The target is an ABM domain-containing protein.

Target sequence: MITEIATLRIDSAKSAEFEAAVAAAATYFKADAGCHGMSLEKVIEDPGVYNLRVLWETVEAHTVGFRGSDNFQQWRALAGPFFIEPPKVVHCETVGNYF

Starting antibody Fv, its heavy (HC) and light (LC) chains each numbered sequentially: VH: QVQLQQSDAELVKPGASVKISCKASGYTFTSYMIHWAKQKPEQGLEWIGYILTKTGITKYNEKFKGKATLTADKSSSTAYMQLNSLTSEDSAVYFCKRGAIDHWGQGTTLTVSS VL: DIQMTQSPASLSVSVGETVTITCRASENIENELAWYQQKQGKSPQLLVYAASYLKDGVPSRFSGSGSGTQYSLKINSLQSEDFGSYYCQHIYTDPQTFGGGTRLEIK

A model of the two together, with the target as the first chain:
Amino acid sequence: MITEIATLRIDSAKSAEFEAAVAAAATYFKADAGCHGMSLEKVIEDPGVYNLRVLWETVEAHTVGFRGSDNFQQWRALAGPFFIEPPKVVHCETVGNYF
Amino acid sequence: QVQLQQSDAELVKPGASVKISCKASGYTFTSYMIHWAKQKPEQGLEWIGYILTKTGITKYNEKFKGKATLTADKSSSTAYMQLNSLTSEDSAVYFCKRGAIDHWGQGTTLTVSS
Amino acid sequence: DIQMTQSPASLSVSVGETVTITCRASENIENELAWYQQKQGKSPQLLVYAASYLKDGVPSRFSGSGSGTQYSLKINSLQSEDFGSYYCQHIYTDPQTFGGGTRLEIK
Repeated sequence: MITEIATLRIDSAKSAEFEAAVAAAATYFKADAGCHGMSLEKVIEDPGVYNLRVLWETVEAHTVGFRGSDNFQQWRALAGPFFIEPPKVVHCETVGNYF
Repeated sequence: QVQLQQSDAELVKPGASVKISCKASGYTFTSYMIHWAKQKPEQGLEWIGYILTKTGITKYNEKFKGKATLTADKSSSTAYMQLNSLTSEDSAVYFCKRGAIDHWGQGTTLTVSS
Repeated sequence: DIQMTQSPASLSVSVGETVTITCRASENIENELAWYQQKQGKSPQLLVYAASYLKDGVPSRFSGSGSGTQYSLKINSLQSEDFGSYYCQHIYTDPQTFGGGTRLEIK
């Protein structure tokens, strides 16, 4: 299991519409066999910025599998119009669960 | 194992059309896009476009709009690319691919002889 | 459209040497870059995805690196089976363009 962290920048005036679009897109992540979780975090210090956190089996499951799927295009159709700039993506492994 | 089996090499005359097939096996066909690429030795690789195999929605490189038509048959797990109004410039090896970067078909050589 | 400029176009090297191939994108492609190896008469084979991740079964002497507009494929301790052509491709936007390729010849 690895975590994708995608940093998304949007026009903060459109936060409600964006959050609704991401919620509607969750079904396309859930339908992907390599995806095991999805959440959206709003950055308190910068309200136009969000972190999308997605649990993937592997980096390949995200960047090859999901990225090459019909479900990815549905996600991009819903959320993509809100992005002011391209998403910034990293992949993380858990090194500890402390409490 | 994932396999993309393309149709045999074609030798055709200018002005004709050809339909290249790409039969998928070893995975759920409707879960992945099929992309197509053209390769000429002197011009390298060019992306033609893709088809969403579940819905039939397509996207084309502008250079290939009107030249290429992408279709998919879910019942046979086969994607197709039709090339129209062939000229010698269309002589190349054509590949299908699962997704943007994943498994490649073996290629189909198209020769358009004058 | 995002242009991919790949260099060098060809390279003649000996077994055991280290090779670096570069691709420059005309815009930031956010690490959405693949590297392929293509043997004569064969289809391209994926080596590296997402700029730096090795495809399963690819020897560890291959590595990808870079970010933004600048990307590299490095082959350490070149083996005789590594000759052929190498291509980069971005998948960031449509059209998903390829680099011009690098022909790697073994002396």

All complexes here are computed models, and the binding outcomes drawn from them are predictions, not measurements.

## Mutant 1

The starting design is the first baseline. HC Y50V + LC E30V replaces a CDR-H2 tyrosine that rests against target Q73 and a CDR-L1 glutamate that grazes target P87 and K88. Predicted affinity is far lower, and the mutant has no reliable placement on the target. Valine may be too short to reach Q73, but either mutation could be responsible.

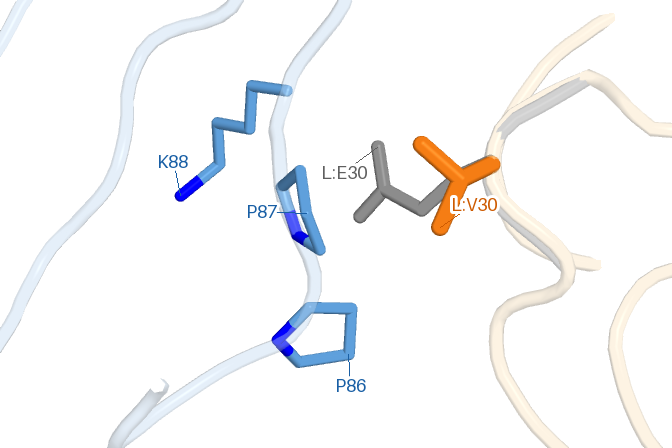
LC E30V overlaid on the baseline pose near target P86, P87 and K88, with the old side chain gray, the new one orange and target residues blue. Throughout, dashed lines are the polar contacts of just the one model drawn; the text counts only contacts that most of the models share.

## Mutant 2

HC S31D + HC L52D changes a CDR-H1 serine at the fringe of target S69 and D70, and a CDR-H2 leucine packed against target D70 and Q73. The pair is predicted to weaken binding greatly, leaving the pose uncertain. Two new carboxylates near the acidic D70 probably repel it, and the leucine's nonpolar surface is gone too.

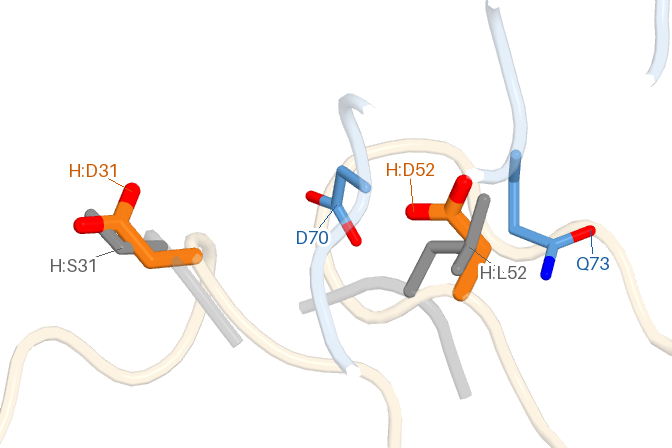
HC S31D + HC L52D beside target D70 and Q73.

## Mutant 3

HC Y50L alone swaps the tyrosine on target Q73 for leucine. Predicted affinity drops sharply, and no dependable complex emerges. Leucine is sizable and hydrophobic, so this position seems to need something more specific, perhaps tyrosine's flat ring or its hydroxyl.

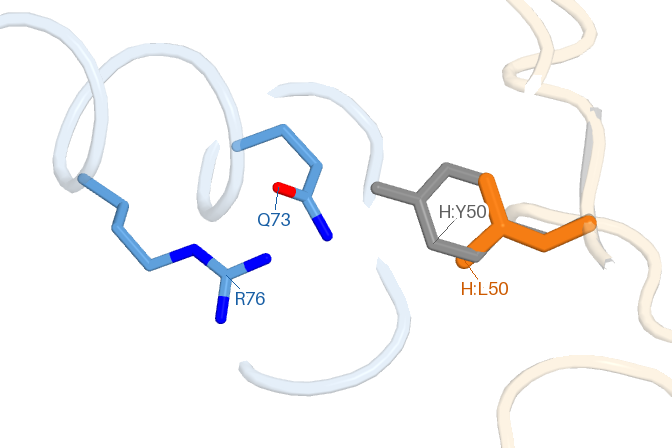
HC Y50L overlaid on the baseline pose, with target Q73 and R76.

## Mutant 4

LC Y53N + LC K55L alters two CDR-L2 residues: the tyrosine lies against target V59, and the lysine packs and forms a salt bridge with target E60. Binding is predicted to be much weaker, with no settled pose. Asparagine offers little to a nonpolar valine, and leucine cannot pair with a glutamate, so either loss could loosen the hold on this helix.

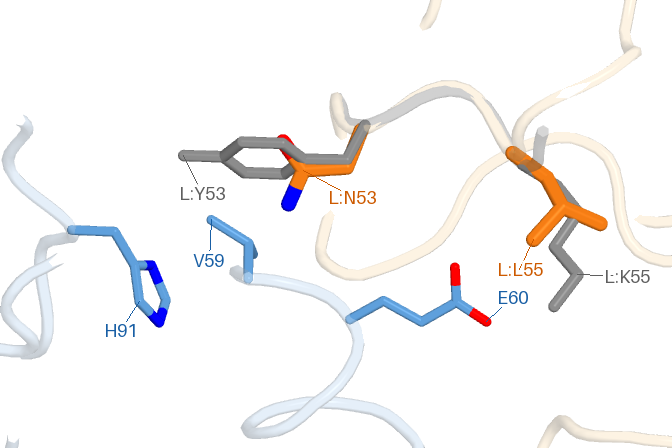
LC Y53N + LC K55L overlaid on the baseline pose, with target V59, E60 and H91.

## Mutant 5

In HC M33W + LC Y53D, the CDR-H1 methionine being replaced touches target G68, S69 and Q73 and shares a backbone hydrogen bond with G68. The tyrosine is the one covering target V59. Predicted affinity falls steeply, and the antibody's position is unresolved. Tryptophan may be too bulky so near the target backbone, while aspartate brings charge to a nonpolar contact close to the acidic target E60.

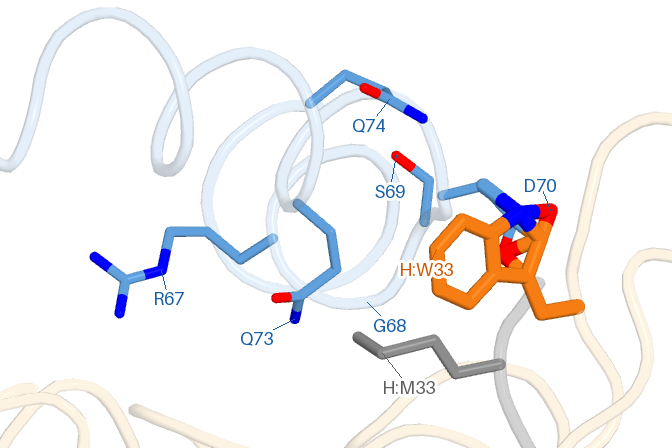
HC M33W among target R67, G68, S69, D70, Q73 and Q74.

## Mutant 6

HC Y50F + HC I101D removes the hydroxyl from the tyrosine on target Q73 and puts an acid in place of the CDR-H3 isoleucine on target V64. This is predicted to weaken binding severely, and the model yields no trustworthy pose. Burying a charge against valine is a plausible cause, which leaves the value of the hydroxyl undecided.

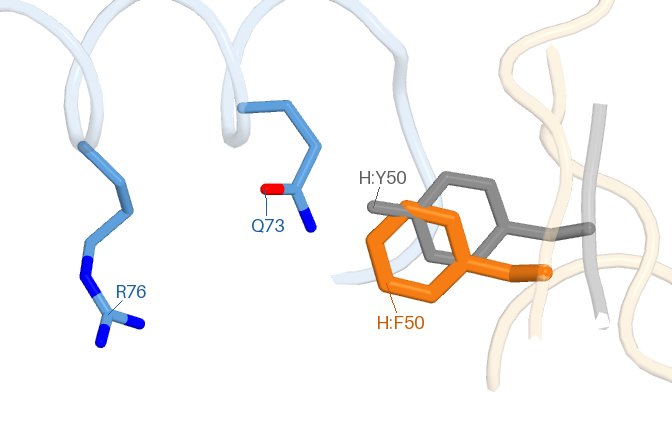
HC Y50F with target Q73 and R76.

## Mutant 7

LC E30R reverses the charge of the glutamate that brushes target P87 and K88. Predicted affinity is much lower, without a credible docking position. Such light contacts hardly explain so large an effect, though a long, positive arginine could crowd the loop or repel K88.

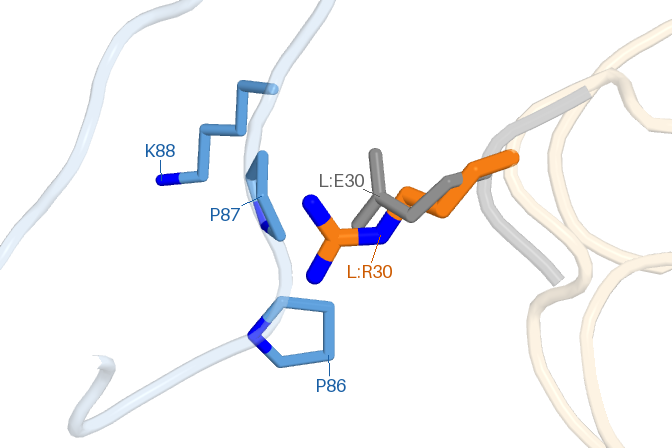
LC E30R near target P86, P87 and K88.

## Mutant 8

HC M33L + HC L52A changes the methionine against target G68, S69 and Q73 and the leucine against target D70 and Q73. The mutant is predicted to bind far more weakly, and its placement is unreliable. Branched leucine may fit poorly where a flexible chain lay, and alanine probably leaves a gap. Both changes affect the packing around Q73.

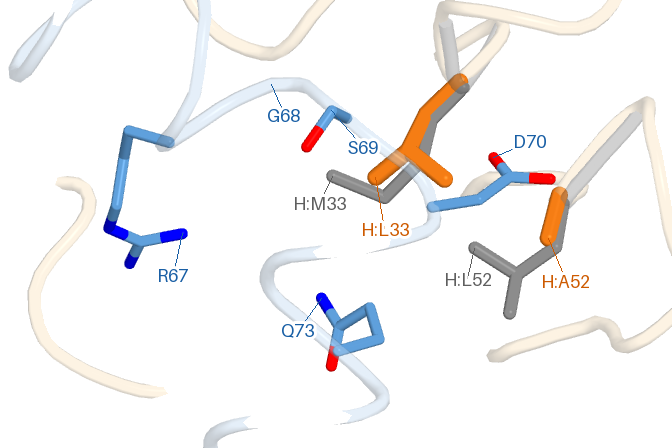
HC M33L + HC L52A overlaid on the baseline pose, with target R67, G68, S69, D70 and Q73.

## Mutant 9

HC S31K + LC Y53F replaces the serine skirting target S69 and D70 and takes the hydroxyl off the tyrosine on target V59. Predicted affinity is higher, and this mutant becomes the baseline. HC K31 makes a backbone-to-backbone hydrogen bond with D70, while LC F53 keeps the V59 contact. A positive charge may suit the surroundings of D70, but no salt bridge appears, and the two mutations' shares are not separated.

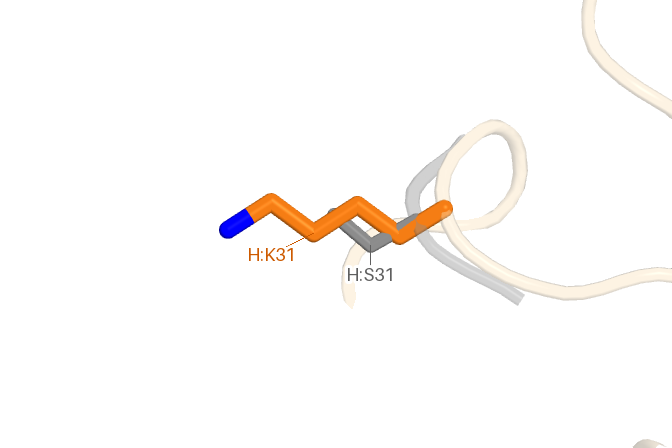
HC S31K, with no target residue near enough to be drawn.

## Mutant 10

HC M33Q replaces the methionine that packs against target G68, S69 and Q73 and, in this baseline, makes backbone hydrogen bonds to G68 and target D70. It is predicted to strengthen binding greatly and is carried forward.

Glutamine keeps those contacts and adds hydrogen bonds to target Q73 and to the backbone of target R67 and S69. Its neighbor HC Y32 also gains contact with S69. Glutamine is unbranched near its base and about as long as methionine, but its amide can both donate and accept hydrogen bonds. It likely fills the same space while satisfying polar groups that methionine could not.

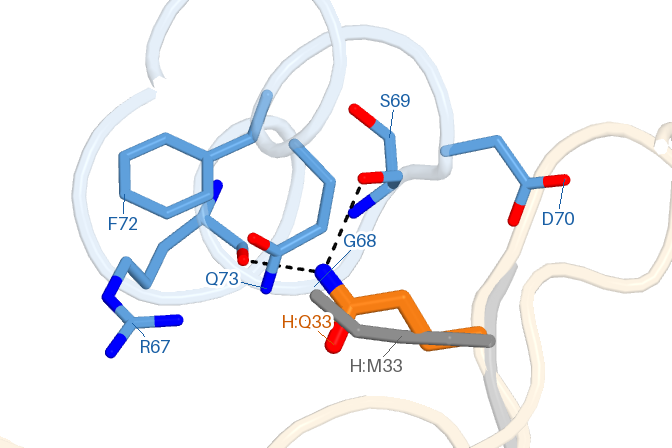
HC M33Q among target R67, G68, S69, D70, F72 and Q73.

## Mutant 11

HC I101V + LC E30G shortens the isoleucine on target V64 and removes the glutamate, which now forms a salt bridge with target K88. Predicted affinity rises, making this the new baseline.

HC V101 still meets V64, and LC G30 only skims target P86 and P87. Three contacts appear elsewhere: HC A100 with target R67, LC N28 with P86, and LC Y49 with target T63. Smaller residues may let the antibody settle closer, outweighing the lost salt bridge, although neither mutation is tested alone.

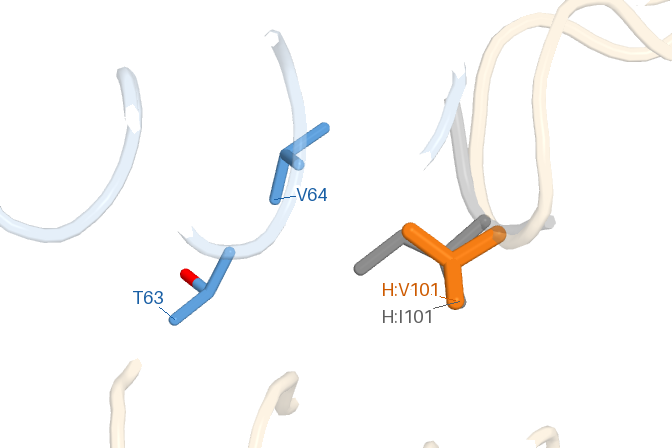
HC I101V beside target T63 and V64.

## Mutant 12

HC Y32F + LC G30E removes the hydroxyl from a CDR-H1 tyrosine lying on target G65 and S69, and restores glutamate where glycine skims target P86 and P87. Binding is predicted to weaken, so the baseline stays. HC F32 keeps G65 but loses S69. LC E30 packs against target K88, and LC N28 leaves P86. This fits the idea that LC position 30 benefits from being small, but the missing hydroxyl could also matter.

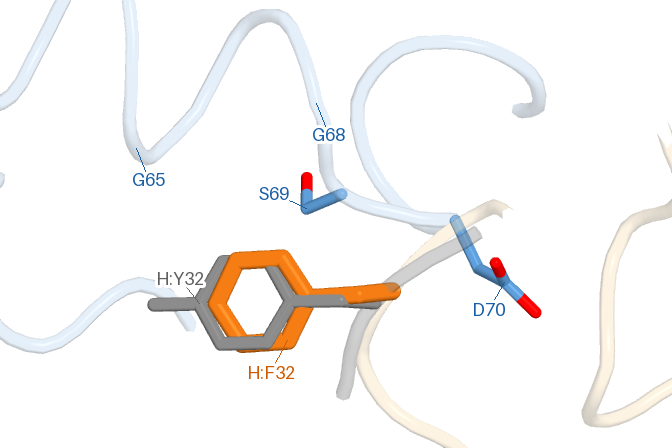
HC Y32F with target G65, G68, S69 and D70.

## Mutant 13

HC Q33H + LC F53Y changes the glutamine that hydrogen-bonds along target R67 to D70 and to target Q73, plus the phenylalanine on target V59. Predicted affinity is far lower. Histidine keeps its bonds to target G68 and D70 but loses those to R67 and S69, along with its Q73 contacts, and HC A100 comes away from R67. LC Y53 retains V59 and adds a hydrogen bond to target H91. The likelier culprit is histidine, whose rigid ring seems unable to reproduce the amide's network.

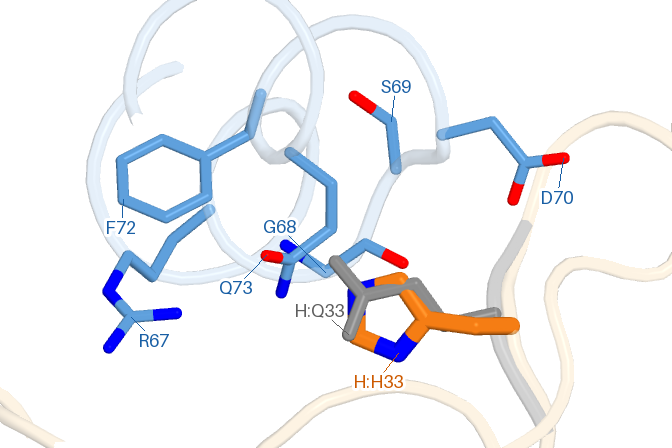
HC Q33H among target R67, G68, S69, D70, F72 and Q73.

## Mutant 14

HC A100L + LC Y92L enlarges the CDR-H3 alanine against target R67 and replaces a CDR-L3 tyrosine that packs on target P86 and bonds through its backbone to target R76. The combination is predicted to weaken binding. LC L92 keeps both contacts, and HC L100 reaches target F72 as well as R67. However, LC I91 loses its hydrogen bond to R67, LC A50 leaves target T63, and HC Y32 shifts from target S69 to G68. Extra bulk at HC position 100 may push its neighbors out of place, though losing the LC ring could contribute.

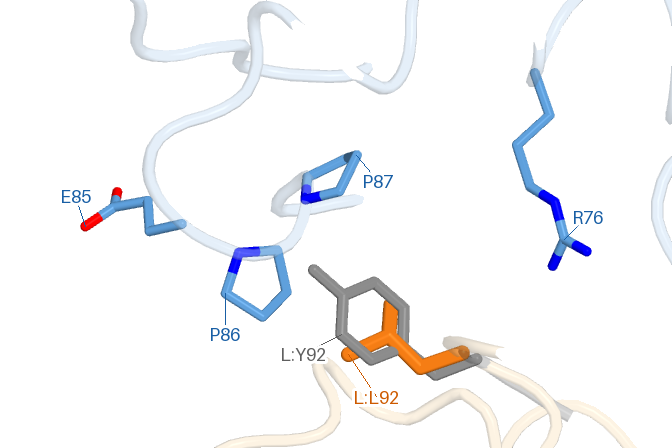
LC Y92L near target R76, E85, P86 and P87.

## Mutant 15

HC A100S + LC Q96Y changes the alanine on target R67 and a CDR-L3 glutamine in marginal contact with target R67 and R76. Predicted affinity is about the same, and the baseline is kept. HC S100 hydrogen-bonds to the R67 backbone, and LC Y96 to target Q73. Meanwhile R76 switches its salt bridge from LC D94 to LC E32, and HC Y32 again trades target S69 for G68. The new bonds may simply offset the packing and solvation given up to make them.

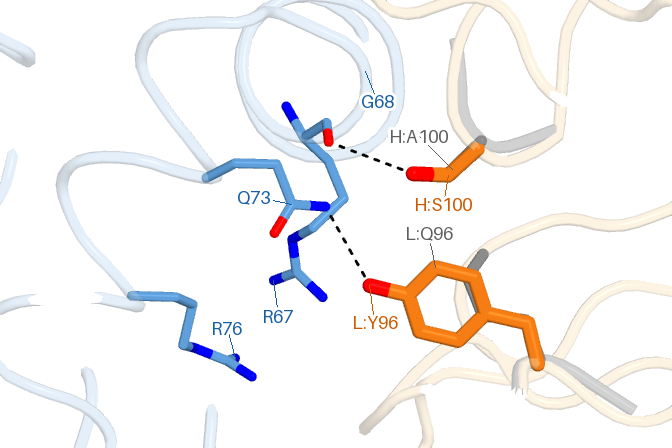
HC A100S + LC Q96Y with target R67, G68, Q73 and R76.

## Mutant 16

LC F53Y + LC T93I restores the hydroxyl to the ring on target V59 and replaces a CDR-L3 threonine that only grazes target R76. Predicted binding is essentially unchanged, so neither is kept. LC Y53 again bonds to target H91, and LC I93 remains peripheral. Either ring appears adequate at LC position 53, which points indirectly to HC S31K as the useful part of mutant 9 and HC Q33H as the harmful part of mutant 13.

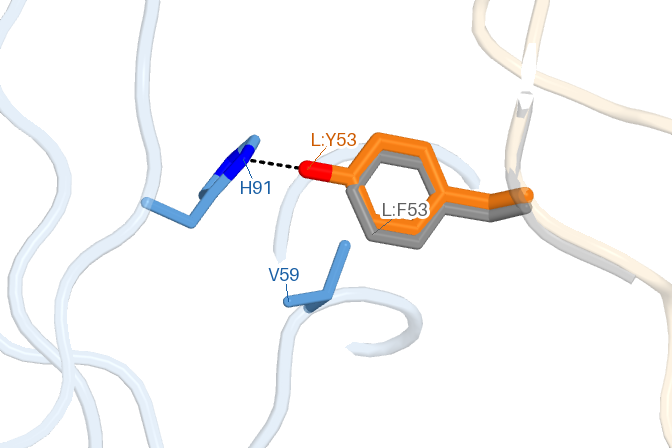
LC F53Y beside target V59 and H91.

## Mutant 17

LC Q96Y alone replaces the glutamine at the margin of target R67 and R76. Predicted affinity holds roughly level, and the baseline stands. The hydrogen bond to target Q73 returns, as does the transfer of the R76 salt bridge from LC D94 to LC E32. The tyrosine thus seems to rearrange contacts without net benefit, and comparison with mutant 15 suggests that HC A100S is also near neutral.

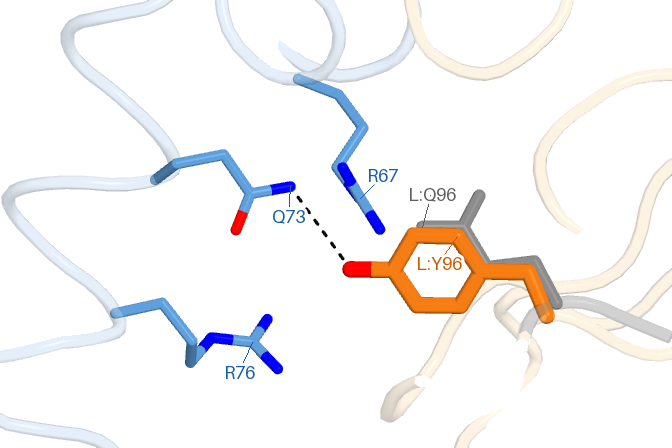
LC Q96Y with target R67, Q73 and R76.

## Mutant 18

LC I91V trims a CDR-L3 isoleucine that packs against target R67 and hydrogen-bonds through its backbone to both R67 and target R76. Predicted affinity is lower. Valine keeps the R67 contacts, but the R76 bond disappears and HC Y32 loses target S69. Isoleucine's extra carbon may help hold the loop where its backbone can reach both arginines.

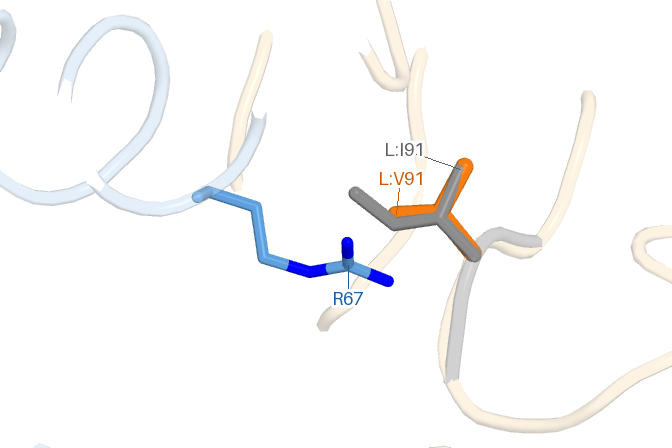
LC I91V beside target R67.

## What this target wants

The best design is mutant 11, which carries HC S31K + HC M33Q + HC I101V + LC E30G + LC Y53F. Its modeled interface is confident, and its predicted affinity is far higher than that of the starting design.

Final sequence: VH: QVQLQQSDAELVKPGASVKISCKASGYTFTKYQIHWAKQKPEQGLEWIGYILTKTGITKYNEKFKGKATLTADKSSSTAYMQLNSLTSEDSAVYFCKRGAVDHWGQGTTLTVSS VL: DIQMTQSPASLSVSVGETVTITCRASENIGNELAWYQQKQGKSPQLLVYAASFLKDGVPSRFSGSGSGTQYSLKINSLQSEDFGSYYCQHIYTDPQTFGGGTRLEIK

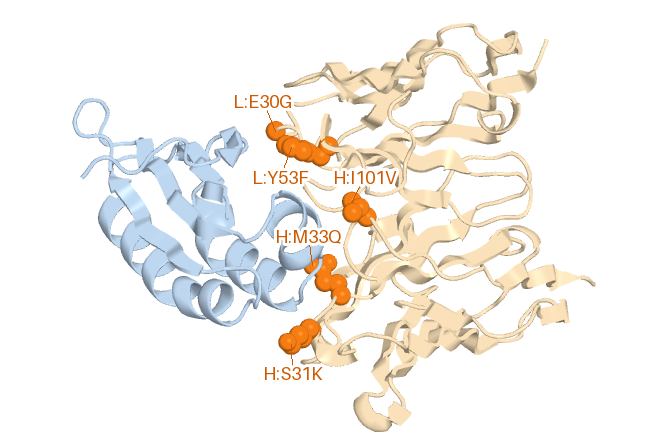
The whole final complex, with the target pale blue, the binder pale orange and side chains that differ from the start as orange spheres.

The predictions favor, above all, glutamine at HC position 33, where a slim polar side chain bonds to the target backbone from R67 to S69 and to Q73. Around it they favor keeping HC Y32 on target G65 and S69, HC Y50 on Q73, and HC L52 on target D70 and Q73, with lysine at HC position 31.

Along the target's helical stretch from V59 to R67, the favored partners are an aromatic ring at LC position 53 for V59, LC K55 for E60, a modest nonpolar residue at HC position 101 for V64, and a small one at HC position 100 for R67. Target R67 and R76 are served by the backbone of LC I91 and by the acids LC E32 and LC D94. Beside target P86, the preference is for LC Y92 and for glycine at LC position 30.

The predictions argue against acids near target D70 or on the nonpolar V59 and V64, rings at HC position 33, aliphatic replacements for HC Y50, arginine at LC position 30, and shortening LC I91. Many of these lessons rest on paired mutations and are less certain for that reason. Added hydrogen bonds at the margins bring no clear predicted gain, so a new contact is best judged together with what it displaces.